Antibody variants against Chitinophaga phosphoribosylpyrophosphate synthetase

The target is phosphoribosylpyrophosphate synthetase from Chitinophaga: MKDYVSLAAALQELYNNGYCVDFTTDTVCLYCGEYDIRLDPEDFHIDEYVELTASAGSDAGKIVYAITSISGEKGTLVLNAGTYIASINARMARKLRLDQ

The starting antibody Fv, with heavy (HC) and light (LC) chains each numbered sequentially: VH: EVQLLESGGGLVQPGGSLRLSCAASGFTVSSYRMSWVRQAPGKGLEWVSSISRSRDETYYADSVKGRFTISRDNSKNTLYLQMNSLRAEDTAVYYCARHGLEEGGLATGMDVWGQGTTVTVSS VL: QAVLTQPASLSASPGASASLTCTLRSGDLVFIKNVYWYQQKPGSPPQYLLRYANDKHKQQGSGVPSRFSGSKDASANAGILLISGLQSEDEADYYCMISLDDEFVFGGGTKLTVL

Structure prediction before any mutation:
């Protein structure tokens, strides 16, 4: 698990390593409207997981995921640690390691 | 030859409705992400709406949300924009645009544009 | 605050280079965005030029000359369209665009004059 001082630093490094798709989640799947992509939990792998526990301000408590889809697309997902309870279903929560 | 042709523009009073059409040729409209982009007289471009390759996934700018509906008819290879509750600020040239595809089928920039159709909302 | 800010106009001489900027608002990071560029000549629809995320993740529009290229300026939080070897036909309006929250946002556009 890498330790980053900020969200910007984490995203910059991941983008430089080819994680250029900006994924979001709608409680059931990952999607990127820009590229017209939707991924169910079985359609992707988490390559890296980083929680920004040492950061200050708006970055505190965020989690950054490095994701590769089964089709080879590489991207990032940024969540607040508390988001999964209210918004994300159980399959997606387990995939993202938010139900621990 | 890949082409898009908009129609259905015209003069309408505030509160009125219009339906814009965008006939596609040289490609299948359902295979691409499609968008409507408008340009008010003497102004810049404003994205209005997009539809994914699935009809259930539609996106709207906040300025038109709840008033405009994007759809397509695959049997006619045609994209539509239903515009309701029209306002003076909706006056613009409306362009239909196709997003290109990159390797892996990822949508990218709007690489095909129609000539536009003019909507004027005036009392 | 506008999401994207472009200067209203820019002038440059034939054969020179023009550097068109597209600045993201505070709170949005240019280094994690594709910046899309479009050209529009009077009386015509826009035409897609290119998108730029970084040197390894970019796409030139079909038929767009290589003298059009993208870059970014981190200190200014800005995307940049570079047009080298300016020709009179490059006189046009230029728009940047990004995706934000699965919507698209255009900048206000820059009118490039080639004198």
């Amino acid at each position: 698990m890498k330790d980053y001082v900020s969200l910007a630093a984490a995203l910059q490094e991941l983008y430089n390593n080819g994680y250029c798709v900006d994924f979001t989640t709608d409680t059931v799947c990952l999607y990127c409207g820009e590229y017209d992509i939707r991924l169910d939990p079985e359609d992707f792998h988490i390559d890296e997981y980083v929680e920004l526990t040492a950061s200050a301000g708006s970055d505190a408590g965020k989690i950054v995921y490095a994701i590769t889809s089964i089709s080879g697309e590489k991207g990032t997902l940024v969540l607040n640690a508390g988001t999964y309870i209210a918004s994300i279903n159980a399959r997606m929560a387990r995939k993202l390691r938010l139900d621990q | 030859e890949v082409q898009l042709l908009e129609s259905g523009g015209g003069l309408v009073q505030p509160g009125g409705s219009l339906r814009l059409s965008c006939a596609a040729s040289g490609f299948t409209v359902s295979s691409y992400r499609m968008s409507w982009v408008r340009q008010a007289p003497g102004k810049g471009l404003e994205w209005v709406s997009s539809i994914s390759r699935s009809r259930d996934e539609t996106y709207y700018a906040d300025s038109v949300k709840g008033r405009f509906t994007i759809s397509r008819d695959n049997s006619k290879n045609t994209l539509y924009l239903q515009m309701n509750s029209l306002r003076a600020e909706d006056t613009a040239v409306y362009y239909c645009a196709r997003h290109g595809l990159e390797e892996g089928g990822l949508a990218t920039g709007m690489d095909v544009w129609g000539q536009g159709t003019t909507v004027t909302v005036s009392s | 605050q506008a999401v994207l800010t472009q200067p209203a106009s820019l002038s440059a001489s034939p054969g020179a280079s023009a550097s068109l900027t597209c600045t993201l608002r505070s709170g949005d990071l240019v280094f994690i965005k594709n910046v899309y560029w479009y050209q529009q000549k009077p009386g015509s629809p826009p035409q897609y030029l290119l998108r730029y995320a970084n040197d390894k993740h970019k796409q030139q529009g079909s038929g767009v000359p290589s003298r059009f290229s993208g870059s970014k300026d981190a200190s200014a939080n800005a995307g940049i369209l570079l047009i080298s070897g300016l020709q009179s036909e490059d006189e046009a309006d230029y728009y940047c665009m990004i995706s934000l929250d699965d919507e698209f946002v255009f900048g206000g556009g820059t009118k490039l004059t080639v004198l």

Every structure and outcome here reflects how a prediction model sees the interface, and none comes from an experiment.

What does LC F31W, in CDR-L1, do to the starting design, our first reference?

Result: It is expected to hurt. The model cannot place the antibody reliably with either aromatic ring, so contacts offer no explanation.

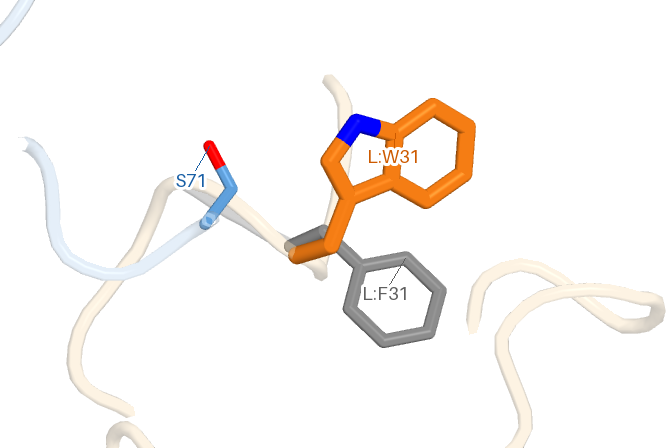
LC F31W near target S71, with the old side chain gray, the new one orange and the target blue. Throughout, dashed lines are the polar contacts of just the one model drawn; the description keeps to bonds found in a majority of the models.

How does LC N34W, which replaces a small amide in CDR-L1 with a bulky ring, fare?

Result: Predicted affinity decreases. The docking is uncertain before and after, leaving the cause unknown.

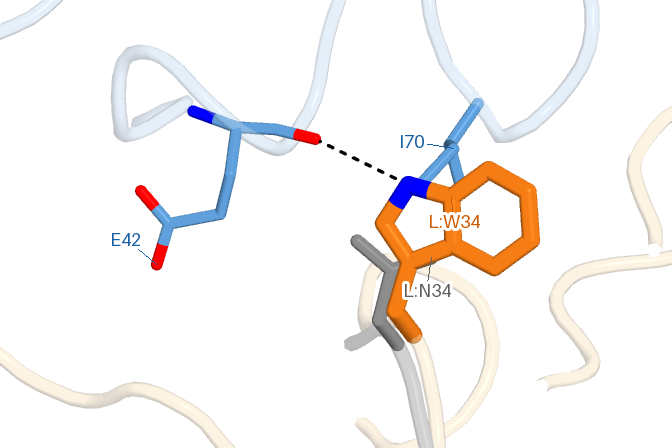
LC N34W with target E42 and I70.

What about proline at the same position, LC N34P?

Result: This is computed to be unfavorable. Proline restricts the backbone and lacks asparagine's hydrogen-bonding side chain, but no dependable pose shows whether either matters.

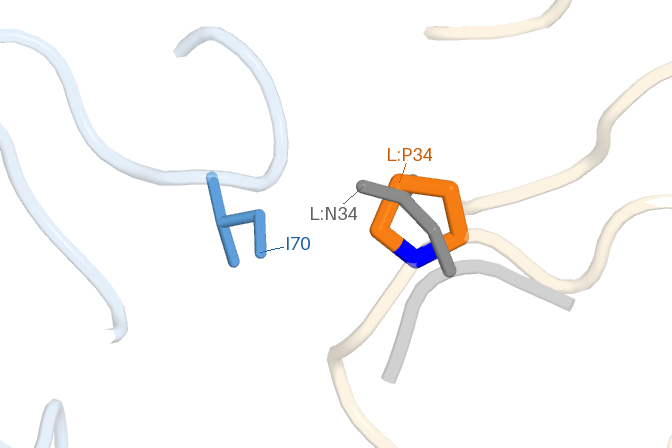
LC N34P with target I70.

What follows from enlarging a CDR-H3 residue with HC A107Y?

Result: The candidate is less likely to bind, by the model. Neither version settles convincingly on the target, so no particular contact can be blamed.

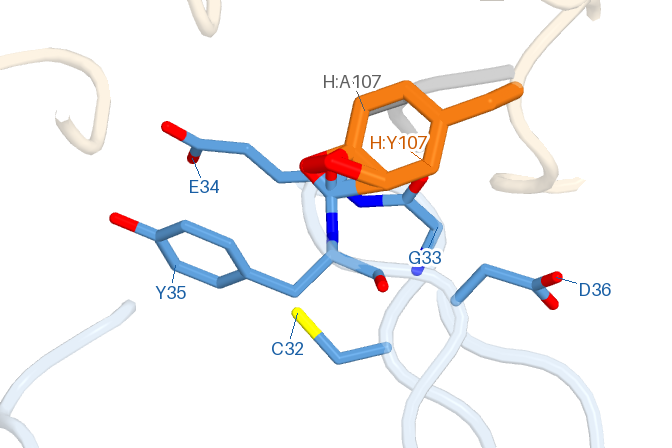
HC A107Y beside target residues C32 through D36.

How does LC Y36L, an aromatic-to-aliphatic change in CDR-L1, compare?

Result: It is expected to hurt, and the start remains the reference. The ring and hydroxyl are gone, but the placement is too uncertain to interpret their loss.

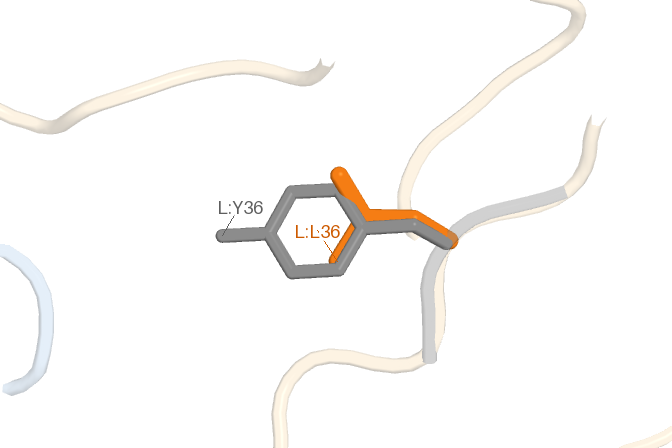
LC Y36L, with no target residue near enough to draw.

What happens when HC E57R reverses a charge in CDR-H2?

Result: Predicted affinity increases greatly, and this candidate becomes the reference. The antibody now adopts a credible pose, with HC R57 forming a salt bridge to target D26 and resting against target D26 and Y31. Glutamate was plausibly repelled by that aspartate, whereas arginine offers the opposite charge and a long side chain to lay against the ring.

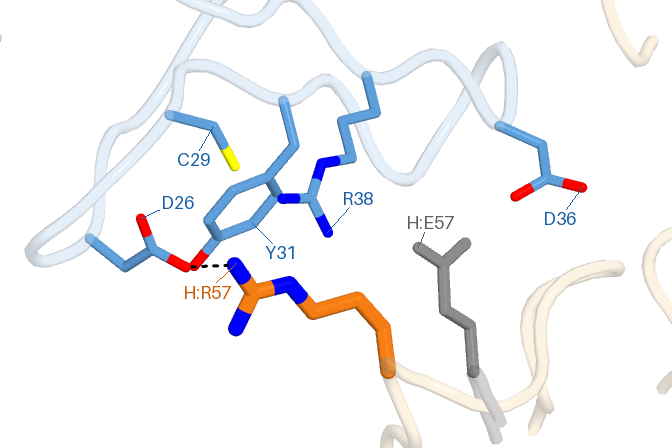
HC E57R with target D26, Y31 and D36.

With HC R57 in place, what does another CDR-H2 arginine, HC S52R, do?

Result: By the model, binding becomes far less likely. HC S52 only grazes target D36, and with arginine the pose is no longer reliable. Despite the nearby acid, there may be too little room for so long a side chain.

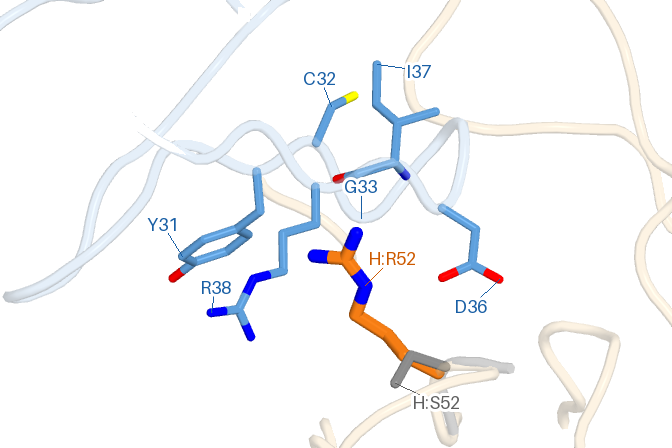
HC S52R with target Y31, D36 and R38.

What is the effect of LC D102H in CDR-L3?

Result: It is computed to be strongly unfavorable. LC D102 sits against target G33 and hydrogen-bonds to the backbone of target G33 and E34, while the histidine candidate has no trustworthy placement. A bulkier ring probably cannot reproduce the carboxylate's fit against this loop.

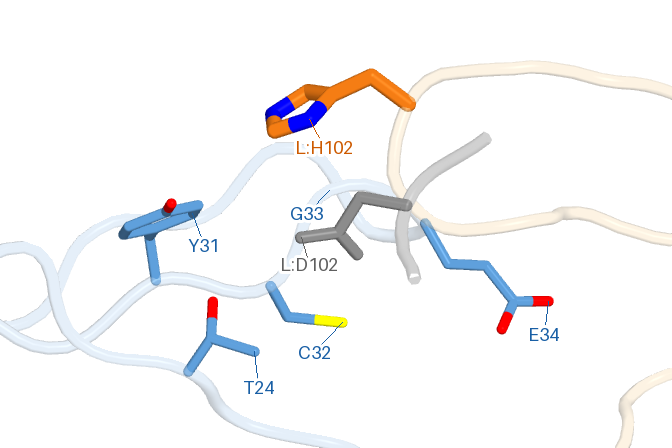
LC D102H with target T24, G33 and E34.

How does trimming a CDR-L1 side chain with LC I32V turn out?

Result: Predicted affinity is essentially unchanged, and the reference keeps isoleucine. Both residues lie against target Y15, suggesting that the extra carbon contributes little.

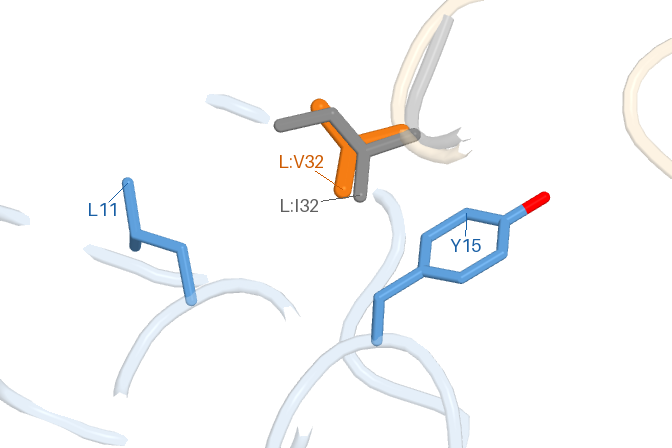
LC I32V with target L11 and Y15.

What comes of adding a positive charge to CDR-L1 with LC N34R?

Result: The change is expected to hurt. LC N34 hydrogen-bonds to target E34 and Y35 and nestles against E34. Arginine keeps a hydrogen bond to Y35, shifts its packing there, and adds salt bridges to target D22 and E34 and a hydrogen bond to the target C20 backbone. These richer contacts do not explain the decline, though confining a long, charged side chain may carry a cost.

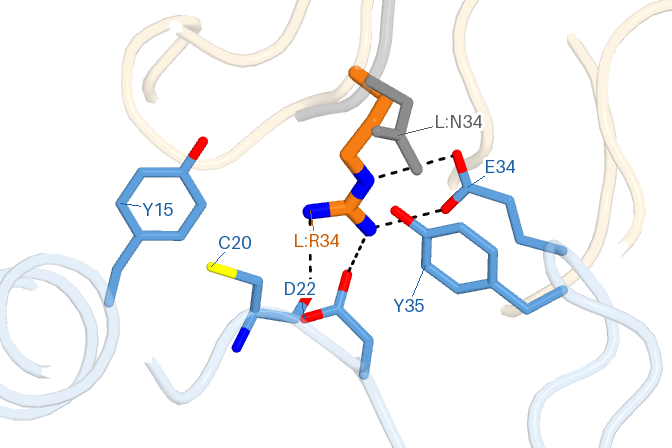
LC N34R with target C20, D22, E34 and Y35.

What if HC Y59G removes a CDR-H2 side chain?

Result: Predicted affinity decreases. HC Y59 only brushes target Y31 and G33, but glycine makes no lasting contact, and LC D102 loses its hydrogen bond to the target E34 backbone. The ring may help support the neighboring interface.

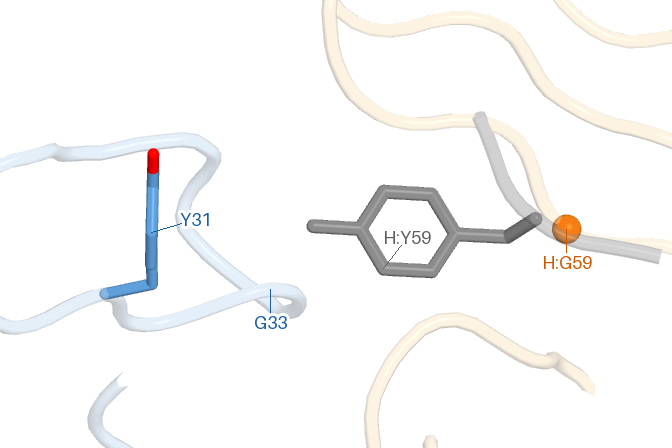
HC Y59G with target Y31 and G33.

How does a modest enlargement in CDR-H3, HC A107V, fare?

Result: This candidate is much less likely to bind, by the model. HC A107 lies against target Y35, and their backbones share a hydrogen bond. With valine, the docking becomes uncertain. Such a close approach may require a small side chain, which would also fit the earlier tyrosine result.

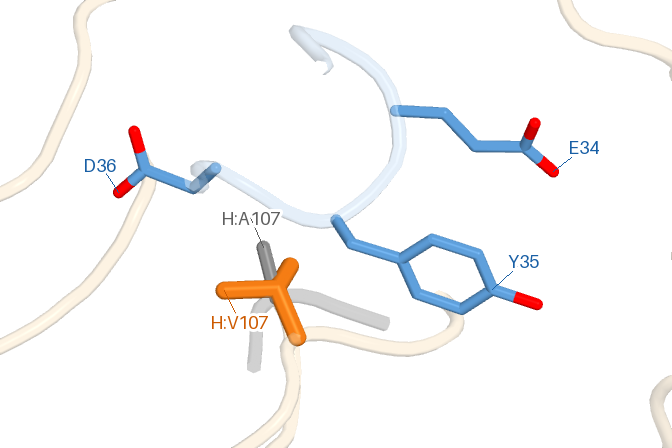
HC A107V with target E34, Y35 and D36.

What does an acid in CDR-L1, LC Y36E, do?

Result: Predicted affinity drops sharply. LC Y36 presses against target E34 and hydrogen-bonds to it, whereas glutamate leaves the antibody without a convincing pose. Lost ring packing is a plausible cause, perhaps compounded by repulsion between the acids.

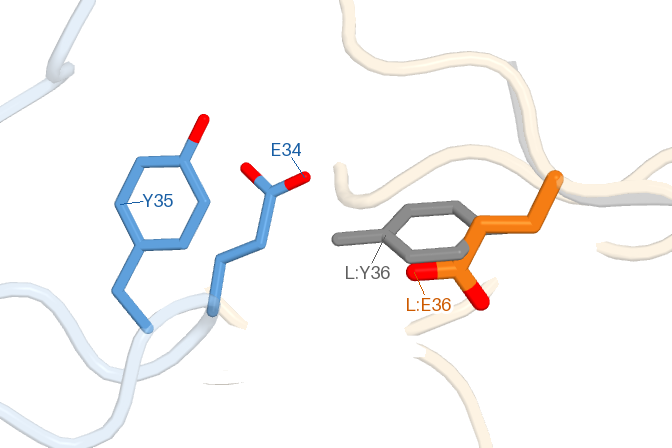
LC Y36E with target E34 and Y35.

And the opposite charge there, LC Y36R?

Result: It too is computed to be highly unfavorable. Tyrosine's contacts with target E34 give way to an uncertain placement, even though the charges are complementary. Together, the leucine, glutamate and arginine candidates suggest that this site depends on tyrosine's shape and hydroxyl.

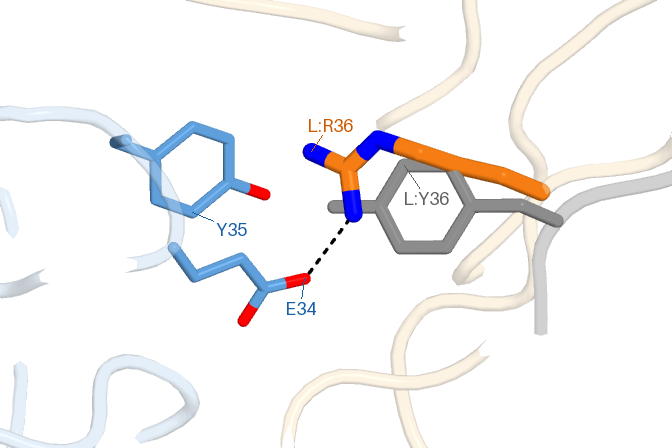
LC Y36R with target E34 and Y35.

What happens when LC D101N neutralizes a CDR-L3 charge?

Result: It is expected to help, and it joins HC E57R in the reference. Neither residue keeps steady contact with the target, but CDR-L1 contacts shift. LC F31 now meets target L11, and LC K33 rests on target Y15 and forms a salt bridge with target D22. Meanwhile, target Y15 loses its packing with LC I32 and its hydrogen bond with LC N54. The benefit appears indirect, possibly from reducing negative charge near an acidic surface.

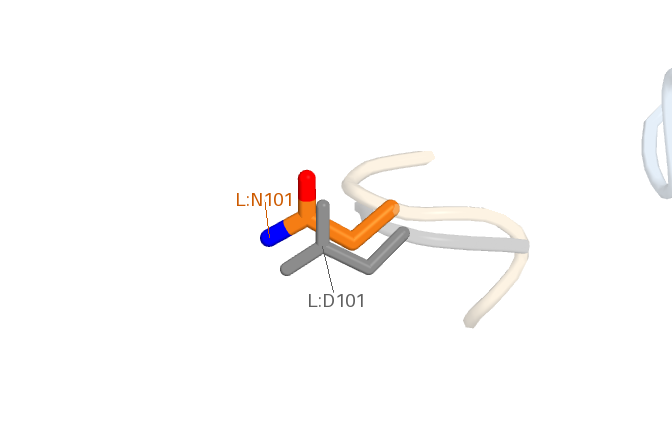
LC D101N, with no target residue close enough to show.

How does lengthening the adjacent acid, LC D102E, compare with this reference?

Result: Predicted affinity decreases steeply. Glutamate still touches target G33 and gains packing and a hydrogen bond with target T24, but it loses aspartate's hydrogen bond to the G33 backbone. Taken with the histidine result, this suggests that aspartate's short reach matters and charge alone is insufficient.

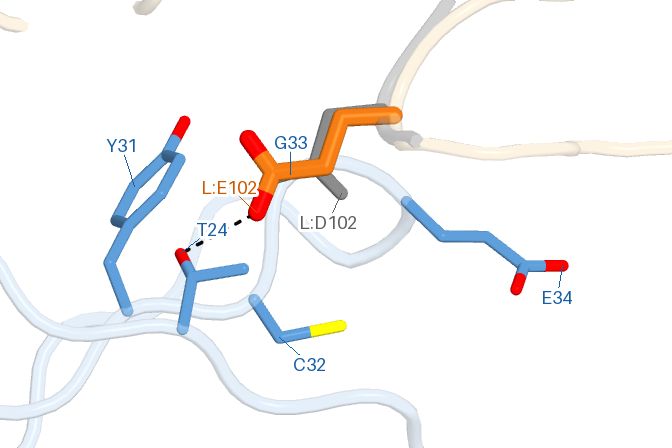
LC D102E with target T24, G33 and E34.

What does HC R33L, a charged-to-hydrophobic change in CDR-H1, bring?

Result: The candidate is more likely to bind, by the model, and becomes the reference. Leucine gives up arginine's hydrogen bond to the target G33 backbone but stays against target D36. Elsewhere, HC Y59 settles onto target G33, LC D102 gains a hydrogen bond to target T24, and LC F104 meets target E34. The shorter side chain may let both chains close around this loop.

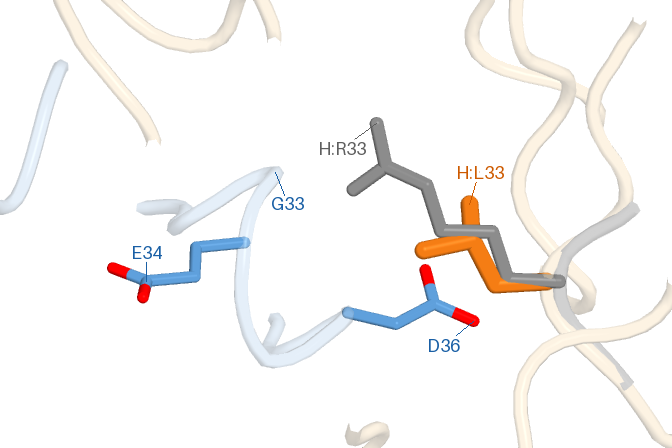
HC R33L with target G33, E34 and D36.

The best design overall combines HC R33L, HC E57R and LC D101N. It is predicted to be far more likely to bind than the start, with moderate confidence in its interface.

Its sequence is: VH: EVQLLESGGGLVQPGGSLRLSCAASGFTVSSYLMSWVRQAPGKGLEWVSSISRSRDRTYYADSVKGRFTISRDNSKNTLYLQMNSLRAEDTAVYYCARHGLEEGGLATGMDVWGQGTTVTVSS VL: QAVLTQPASLSASPGASASLTCTLRSGDLVFIKNVYWYQQKPGSPPQYLLRYANDKHKQQGSGVPSRFSGSKDASANAGILLISGLQSEDEADYYCMISLNDEFVFGGGTKLTVL

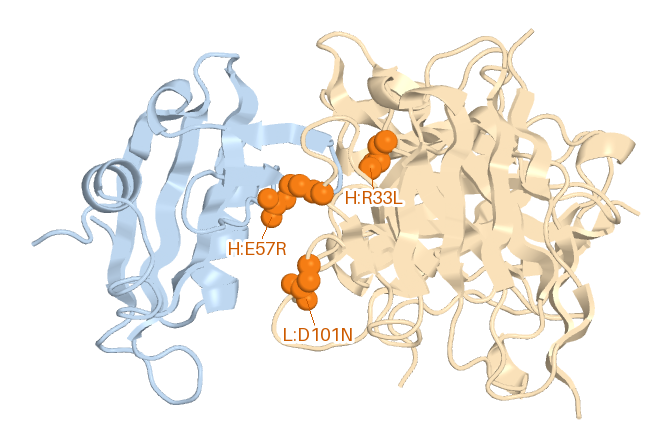
The whole final complex, with the target pale blue, the antibody pale orange and side chains that differ from the start as orange spheres.

Against this target, the predictions favor a close fit around target residues Y31 through D36. On the heavy chain, they favor arginine at HC 57 for target D26 and Y31, a ring at HC 59, leucine over arginine at HC 33, and small residues at HC 52 and HC 107. On the light chain, they favor LC N34 and LC Y36 as neutral hydrogen-bonding partners for target E34, a short acid at LC 102 for the target G33 backbone, and a neutral amide at LC 101.

Other modelled contacts include salt bridges from HC R53 to target D36 and from LC K33 to target D22, and packing of HC L106 against target Y35, I37 and E73, though no candidate tests these positions. LC F31 lays its ring on the target helix at L11, Q12 and Y15.

The predictions argue against adding bulk at HC 52, HC 107 or LC 102, removing the tyrosines at HC 59 or LC 36, and introducing arginine merely because a target acid is nearby.